Scientist: How does the starting antibody Fv sit on its target, a DUF1801 domain-containing protein from Ideonella?

Target: MRHAGRNKALVASWIDFLSPPLRELAESVRRQVRQAGPELAESIQWGKLVFSVDSLPVLALVPARGHLNLQMLQGAHWPAAVLAERPALGGARQWRLDPAAAVDPVLLEMVVSAALVQARERLDRSPPRRDEP

Starting design: VH: EVQLLESGGGLVQPGGSLRLSCAASGFTVGDYEMSWVRQAPGKGLEWVSTIKVEGDRTYDAESVKGRFTISRDNSKNTLYLQMNSLRAEDTAVYYCAKGLNYDGDYDDDDDEFPWGQGTLVTVSS VL: QSALTQPRSVSGSPGQSVTISCTGTRSDVENLNDVSWYQQHPGKAPKVIIYDVSKRPSGVPDRFSGSKSGNTASLTISGLQAEDEADYYCSAYGAFELLFGGGTKVTVL

Predicted complex (target, then binder):
Amino acid sequence: MRHAGRNKALVASWIDFLSPPLRELAESVRRQVRQAGPELAESIQWGKLVFSVDSLPVLALVPARGHLNLQMLQGAHWPAAVLAERPALGGARQWRLDPAAAVDPVLLEMVVSAALVQARERLDRSPPRRDEP
Amino acid sequence: EVQLLESGGGLVQPGGSLRLSCAASGFTVGDYEMSWVRQAPGKGLEWVSTIKVEGDRTYDAESVKGRFTISRDNSKNTLYLQMNSLRAEDTAVYYCAKGLNYDGDYDDDDDEFPWGQGTLVTVSS
Amino acid sequence: QSALTQPRSVSGSPGQSVTISCTGTRSDVENLNDVSWYQQHPGKAPKVIIYDVSKRPSGVPDRFSGSKSGNTASLTISGLQAEDEADYYCSAYGAFELLFGGGTKVTVL
Repeated sequence: MRHAGRNKALVASWIDFLSPPLRELAESVRRQVRQAGPELAESIQWGKLVFSVDSLPVLALVPARGHLNLQMLQGAHWPAAVLAERPALGGARQWRLDPAAAVDPVLLEMVVSAALVQARERLDRSPPRRDEP
Repeated sequence: EVQLLESGGGLVQPGGSLRLSCAASGFTVGDYEMSWVRQAPGKGLEWVSTIKVEGDRTYDAESVKGRFTISRDNSKNTLYLQMNSLRAEDTAVYYCAKGLNYDGDYDDDDDEFPWGQGTLVTVSS
Repeated sequence: QSALTQPRSVSGSPGQSVTISCTGTRSDVENLNDVSWYQQHPGKAPKVIIYDVSKRPSGVPDRFSGSKSGNTASLTISGLQAEDEADYYCSAYGAFELLFGGGTKVTVL
């Protein structure tokens, strides 16, 4: 919350600096991720669009040559249903998203949901820190 | 063997210009983020500039923005740093370094992150 | 004011462990994702010893380990040896910049 205005401006700049084919893809993916995980906060880290819950980074959208990569963070695993459709993701930390191909919105929603579930499990195992000075 | 070799350093007067080169071997420079990092005598490491894989986007340290331009020539497998309007505080050893792959991530199959030996730039009257 | 704060120096005897902290002080580095650690001997180029918080490049001994908790990353050198005497830098990413800590001199007593 405390950096929402600065982060919003940084995300807008990040999108504006993408090449034209990647800009449309990024906007579409960003909308779908936010729709599936409205509690996710956005920030920019080293030119990556990072999605976080309670300050824990869980997903990143990373520009590459001619495509975007969607990365699972914190050691999170791809959901089984996603691996059934895309077995090459097994063992990989990122899903290559090409601007020429439609991103399957059902698979993307499953990824966001899995990232949130795994993040919540990690946060629940951590000692509470809210009362520390 | 993955290697980086900087050249083009030297003595230059304030307000002058200099172009540094970094020749790469053992990998394709256009497939990775490439950075310039400098170290003034007796001081720590200071990031200067990075060229990203996608669209050859560049990020510059605030201290050099508008004065230095990172670029590369993939046909020569070489990274460049054009330095203009040089100041005494730009005096440093300049290193080039290989960064993240074209996917913007650390690849478990490519854990080589070479730095060159550096080239000295001295800005003095 | 460095965006990444390291102690100026740490020391230990051969065979002991030392830990170097690296603390992010800016909002765009407060979670310290993708932290790297560099070793630099006098007159030499820096060498990556830890990347992606905790991974070691091939050829780096496993007595070097990295971790993070919140906005602090740590490099631990166990089984300290004379050749570990060097300067150590952490690095991390801000929104559009690469950041280095001020460096820590490790002395082997």

Colleague: Target Trp46 sits among heavy-chain (HC) residues Glu33, Trp47, Thr50, Lys52 and Tyr59 and light-chain (LC) residues Tyr93 and Leu98, while its backbone hydrogen-bonds to CDR-L3. All structures and outcomes here are computed, not measured. Numbering is sequential along each chain, and residues without an HC or LC label are the target's.

Scientist: HC Arg57, in CDR-H2, rests against Phe17. Could HC p.Arg57Ile weaken the interaction?

Colleague: Unlikely; predicted binding stays similar, so it is not adopted. Isoleucine only grazes Phe17, suggesting that this contact contributes little.

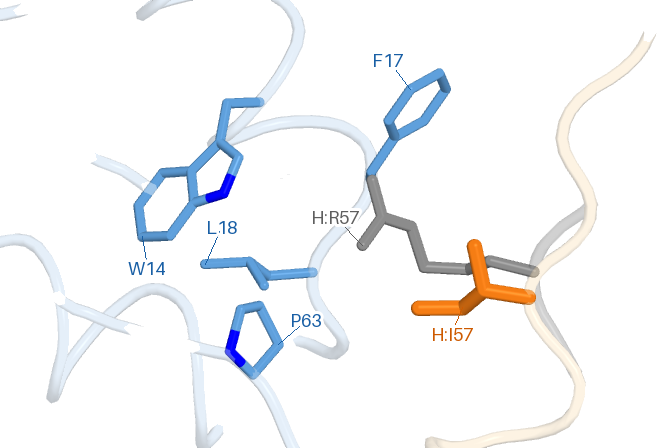
HC p.Arg57Ile near Trp14, Phe17, Leu18 and Pro63, with the old side chain gray, the new orange and target residues blue. Each close-up shows one of several predicted models, with close polar atoms joined by dashes; the text counts only contacts that most of the models share.

Scientist: HC Thr50, in CDR-H2, touches Trp46. Is the HC p.Thr50Arg variant a tighter or looser binder?

Colleague: Much looser, by prediction, and no reliable placement emerges. A long, charged side chain probably cannot fit beside the tryptophan.

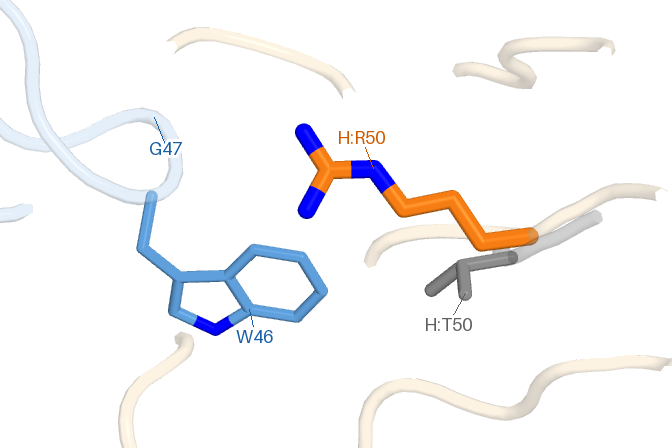
HC p.Thr50Arg beside Trp46 and Gly47.

Scientist: Assess HC p.Tyr59Met with LC p.Ser27Asp and LC p.Phe96Tyr. The CDR-H2 tyrosine contacts Trp46 and Gly47, the CDR-L1 serine brushes His3 and Arg6, and the CDR-L3 phenylalanine covers Ile44 and Gly47.

Colleague: This variant is predicted to gain affinity and becomes the working design. HC Met59 keeps the Trp46 contact, LC Tyr96 covers Ile44 and Gly47, and LC Asp27 meets His3 and forms a salt bridge with Arg6. That charge pairing may outweigh packing lost elsewhere at Pro63 and Leu10, but no single substitution can be credited.

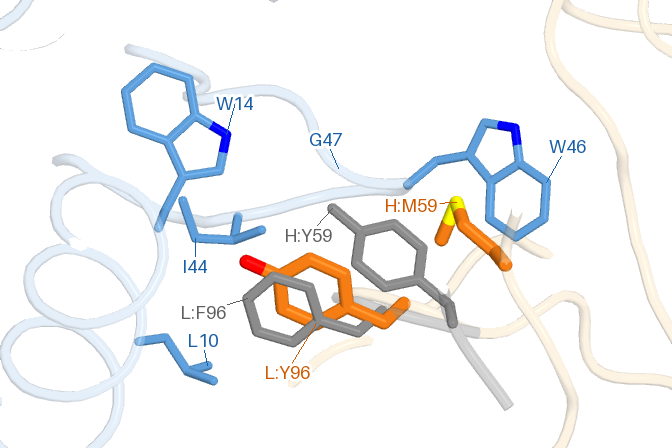
LC p.Phe96Tyr and HC p.Tyr59Met around Ile44, Trp46 and Gly47.

Scientist: How would you categorise HC p.Met59Ser, HC p.Gly104Lys and LC p.Tyr93Leu together? The methionine and CDR-L3 tyrosine flank Trp46; the CDR-H3 glycine's backbone hydrogen-bonds to Gln94.

Colleague: Affinity-reducing, in the predictions. HC Ser59 loses steady contact, HC Lys104 skims Gln74, and LC Leu93 still touches Trp46. HC Asp103 gains a salt bridge to Lys48, but LC Asp34 loses its hydrogen bond to Gln45. Smaller side chains may enclose Trp46 less well.

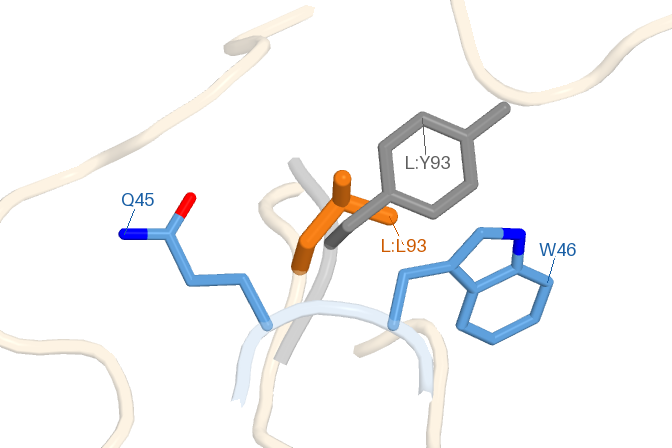
LC p.Tyr93Leu beside Gln45 and Trp46.

Scientist: HC Arg57 now only brushes Pro63. Could HC p.Arg57Ile weaken the interaction in this background?

Colleague: Unlikely; it is predicted to strengthen it, and joins the working design. Isoleucine settles against Ala64, a suitable nonpolar partner. The three substitutions adopted earlier seem to change what this position can reach.

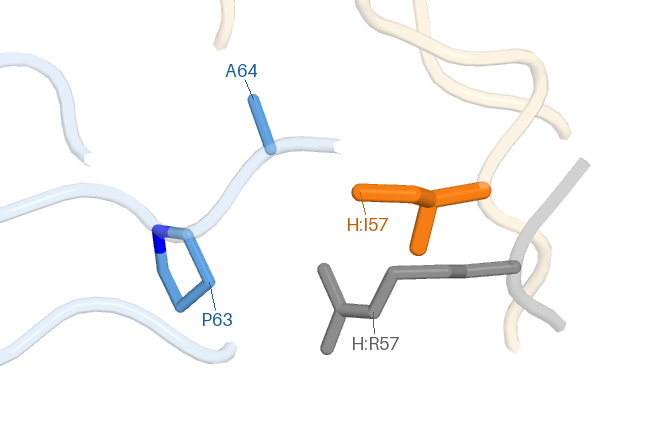
HC p.Arg57Ile beside Pro63 and Ala64.

Scientist: In CDR-H3, the HC Asp103 backbone hydrogen-bonds to Lys48. Does HC p.Asp103Pro bind tighter or looser?

Colleague: Neither; computed affinity roughly matches the working design, which stays. Proline makes no lasting contact, so that bond looks dispensable.

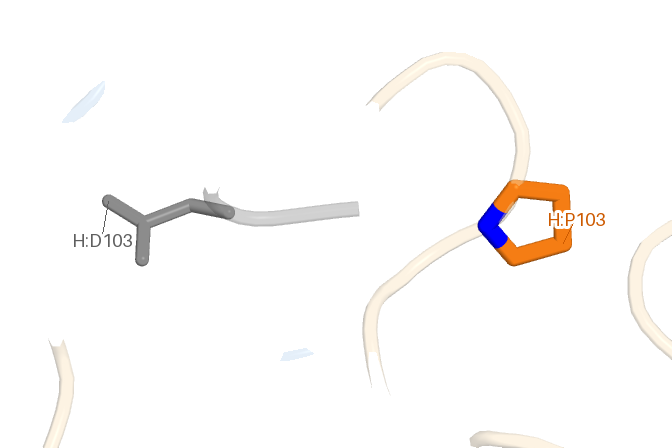
HC p.Asp103Pro, with the old binder laid onto the new pose.

Scientist: Would HC p.Lys52Met, HC p.Met59Tyr and LC p.Asp27Ser together gain or lose affinity? Both CDR-H2 residues touch Trp46, with the lysine also hydrogen-bonding to its backbone; the aspartate lies against His3 and Arg6.

Colleague: A large loss is predicted. HC Met52 and HC Tyr59 touch Trp46, and LC Ser27 touches Arg6, but the lysine's bond is gone. The binder shifts, breaking a hydrogen bond from HC Glu54 to His67 while HC Asp56 pairs with Arg65. Lost polar anchors may be responsible.

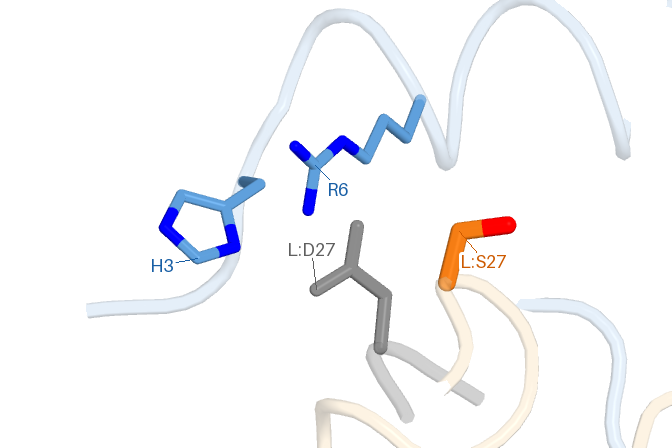
LC p.Asp27Ser beside His3 and Arg6.

Scientist: HC Gly55, in CDR-H2, hydrogen-bonds through its backbone to Arg65. Categorise HC p.Gly55Glu.

Colleague: Affinity-enhancing, as modelled, and carried forward. Glutamate keeps that bond, adds another to the Arg65 backbone and lies against that residue, probably securing this loop.

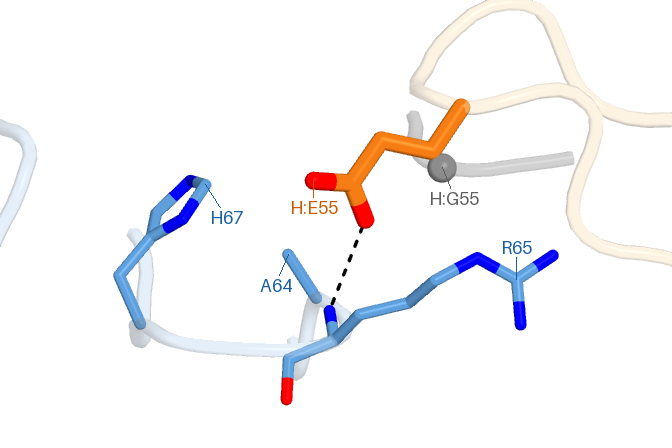
HC p.Gly55Glu with Ala64, Arg65 and His67.

Scientist: Its neighbour HC Glu54 hydrogen-bonds to His67 and Asn69. Could HC p.Glu54Asp weaken the interaction?

Colleague: Yes, weaker binding is expected. Aspartate loses both bonds and scarcely reaches Ala64, while LC Glu30 leaves His3. The charge is unchanged, so being one carbon shorter is the likely problem.

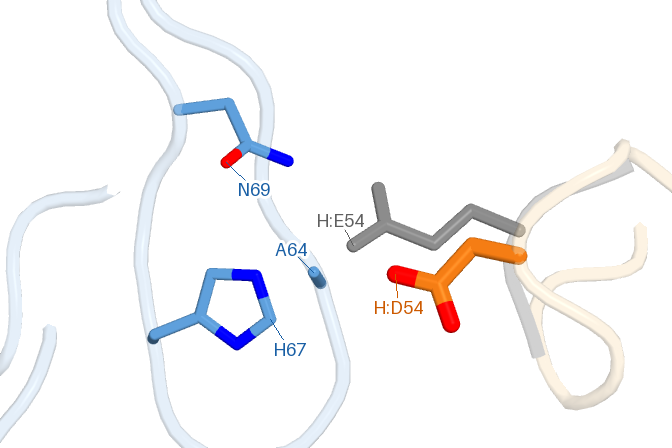
HC p.Glu54Asp with Ala64, His67 and Asn69.

Scientist: Is the variant combining HC p.Glu33Trp, HC p.Asp107Tyr and LC p.Asp34Tyr tighter or looser? The CDR-H1 glutamate hydrogen-bonds to Trp46, the CDR-H3 aspartate grazes Arg93, and the CDR-L1 aspartate hydrogen-bonds to Gln45.

Colleague: Looser, the predictions say. HC Trp33 meets Trp46, HC Tyr107 meets Gly75, and LC Tyr96 picks up Trp14, but LC Tyr34 makes only glancing contacts. Both hydrogen bonds vanish, and HC Lys52 releases Trp46. Aromatic bulk apparently cannot replace that polar network.

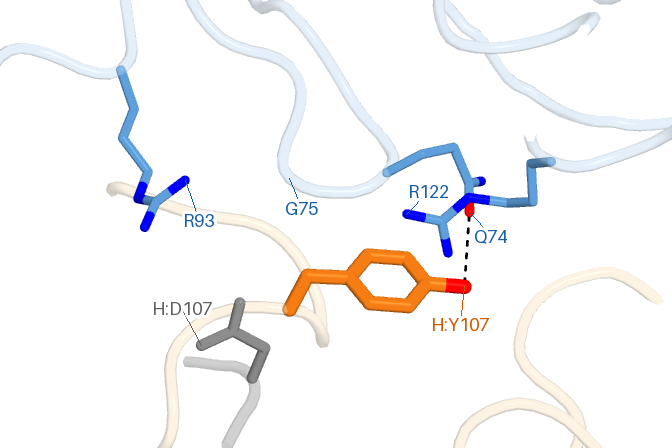
HC p.Asp107Tyr with Gln74, Gly75, Arg93 and Arg122.

Scientist: HC Glu55 holds Arg65 through packing and hydrogen bonds. Assess HC p.Glu55Ile for gain or loss.

Colleague: Predicted affinity falls sharply. Isoleucine finds no stable partner, the binder moves, and HC Glu54 loses its bonds to His67 and Asn69. Since even glycine supports the backbone bond, a branched, nonpolar side chain may distort the loop.

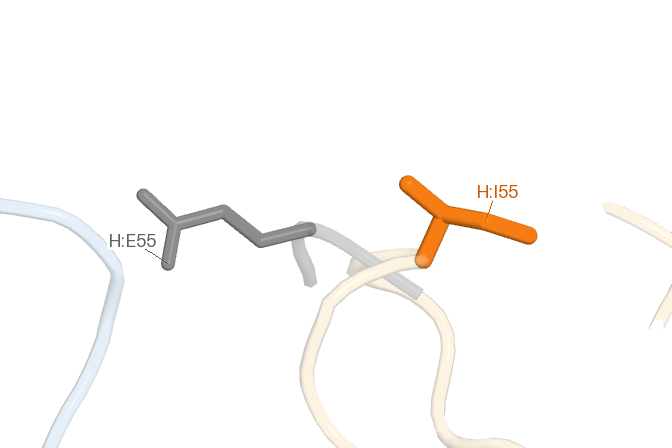
HC p.Glu55Ile, with the old binder overlaid on the new pose.

Scientist: HC Gly104 currently has no consistent contact. Which category fits HC p.Gly104Asp?

Colleague: Affinity-neutral, by prediction, so glycine stays. Aspartate touches Leu73 and hydrogen-bonds to the Gln74 backbone. HC Asp103 gains a salt bridge to Lys48 while HC Asp105 loses one to Arg93, so the changes may cancel.

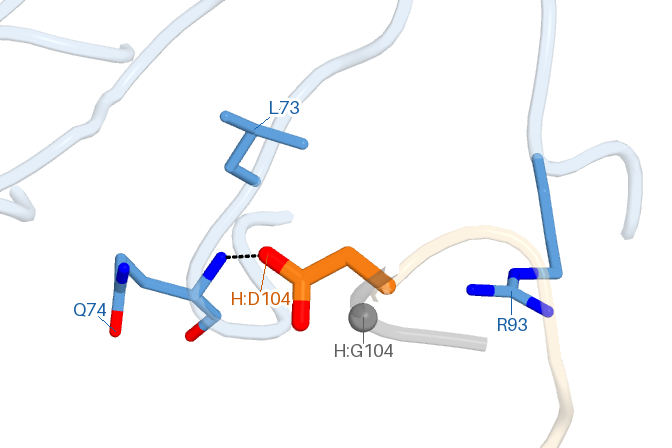
HC p.Gly104Asp with Leu73, Gln74 and Arg93.

Scientist: Could HC p.Glu55Arg, replacing the glutamate that grips Arg65, weaken the interaction?

Colleague: Yes, it is expected to weaken it greatly. Arginine merely brushes Ser19, the pose changes, and HC Glu54 again loses its hydrogen bonds. Repulsion from Arg65 is plausible, though isoleucine shows that disruption needs no positive charge.

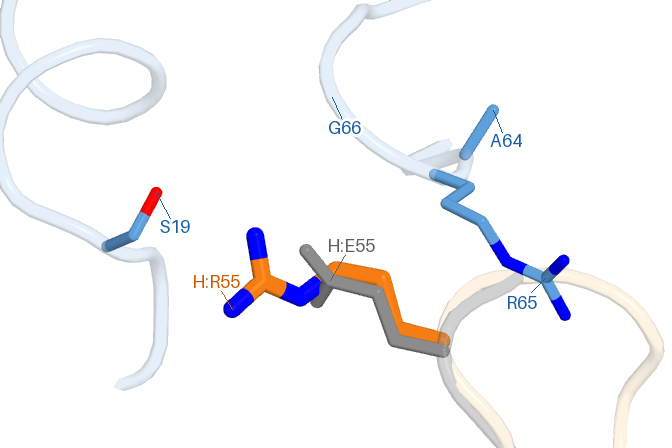
HC p.Glu55Arg near Ser19 and Arg65, with the old binder overlaid on the new pose.

Scientist: HC Met59 touches Trp46, LC Asp27 pairs with Arg6, and LC Tyr96 covers Ile44 and Gly47. Is binding tighter or looser with HC p.Met59Tyr, LC p.Asp27Ser and LC p.Tyr96Phe?

Colleague: Far looser, as computed. HC Tyr59 retains Trp46 and LC Phe96 adds Leu10 and Trp14, but LC Ser27 touches only His3. The binder shifts, costing HC Glu54 and HC Glu55 hydrogen bonds. The replaced trio may jointly set the orientation those bonds need.

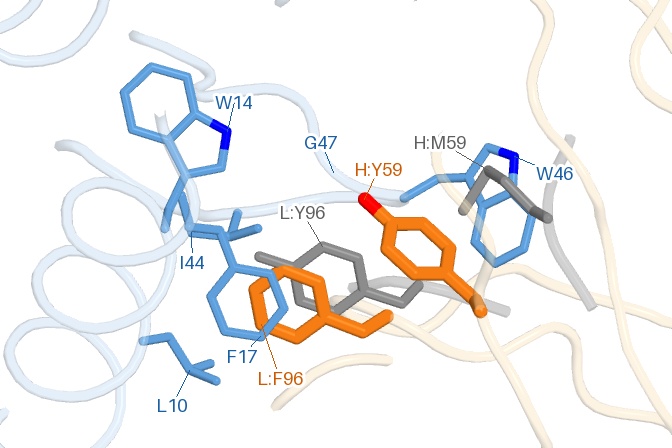
LC p.Tyr96Phe and HC p.Met59Tyr with Leu10, Trp14, Ile44 and Trp46.

Scientist: Assess HC p.Met59Trp, LC p.Asp28Tyr and LC p.Tyr93Leu together. HC Met59 and LC Tyr93 border Trp46, while LC Asp28, in CDR-L1, skims Leu10.

Colleague: A steep loss of affinity is predicted. HC Trp59 and LC Leu93 still contact Trp46, LC Tyr28 reaches Arg6, and HC Asp103 pairs with Lys48. Yet the binder is displaced, with HC Lys52 losing Trp46 and HC Glu54 losing His67. Reshaping the pocket may be the cause.

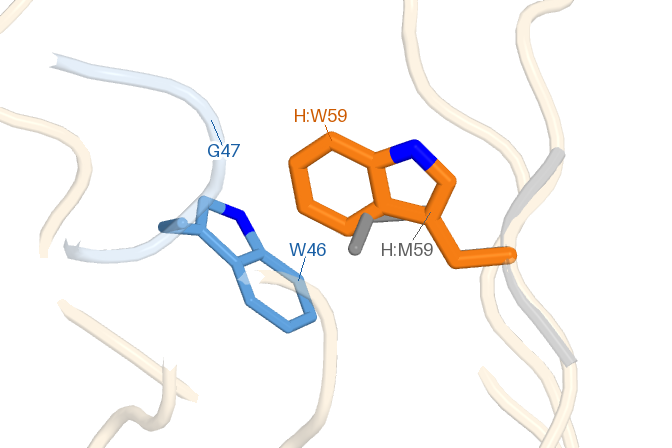
HC p.Met59Trp near Trp46 and Gly47, with the old binder overlaid on the new pose.

Scientist: LC Tyr96 lies over Ile44 and Gly47. Categorise LC p.Tyr96Gln.

Colleague: Strongly affinity-reducing in the predictions, although HC Asp103 gains the Lys48 salt bridge. Glutamine only grazes Trp14, Ile44, Trp46 and Gly47, a largely nonpolar patch that probably needs a broad ring.

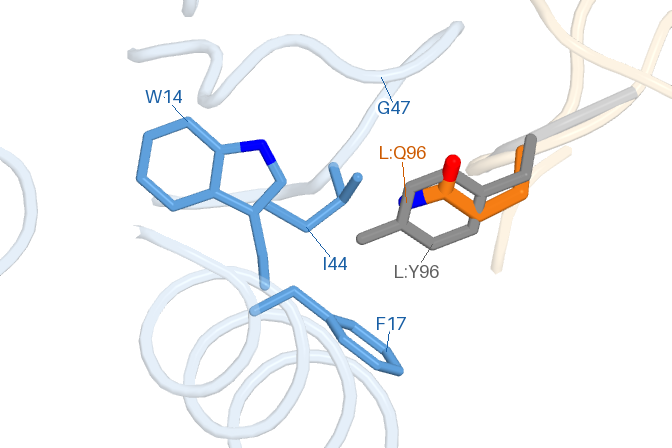
LC p.Tyr96Gln with Trp14, Phe17, Ile44 and Gly47.

Scientist: Which design comes out best?

Colleague: The one carrying HC p.Gly55Glu, HC p.Arg57Ile, HC p.Tyr59Met, LC p.Ser27Asp and LC p.Phe96Tyr. It is predicted to bind far better than the start, with a confidently modelled interface.

Final design: VH: EVQLLESGGGLVQPGGSLRLSCAASGFTVGDYEMSWVRQAPGKGLEWVSTIKVEEDITMDAESVKGRFTISRDNSKNTLYLQMNSLRAEDTAVYYCAKGLNYDGDYDDDDDEFPWGQGTLVTVSS VL: QSALTQPRSVSGSPGQSVTISCTGTRDDVENLNDVSWYQQHPGKAPKVIIYDVSKRPSGVPDRFSGSKSGNTASLTISGLQAEDEADYYCSAYGAYELLFGGGTKVTVL

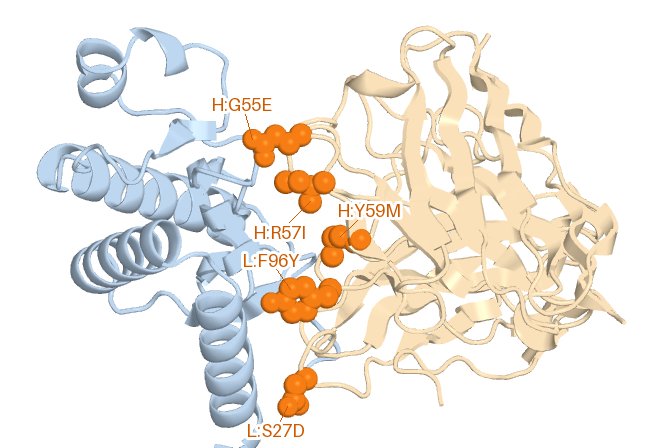
The final complex, with the target pale blue, the binder pale orange and substituted side chains as orange spheres.

Scientist: What does this target want from a binder?

Colleague: The predictions favor a snug pocket around Trp46: compact HC Thr50, flexible HC Met59 and aromatic LC Tyr93, with hydrogen bonds from HC Glu33, HC Lys52 and the CDR-L3 backbone. Around it they favor tyrosine at LC 96 over Ile44, glutamates at HC 54 and 55 for His67, Asn69 and Arg65, nonpolar isoleucine at HC 57, and an acid at LC 27 facing Arg6. Support for that acid and most of the pocket comes only from combined substitutions.

They argue against crowding the pocket, shortening HC Glu54, putting isoleucine or arginine at HC 55, or trading hydrogen bonds for bulk. Single substitutions at HC 103 and 104 make little difference.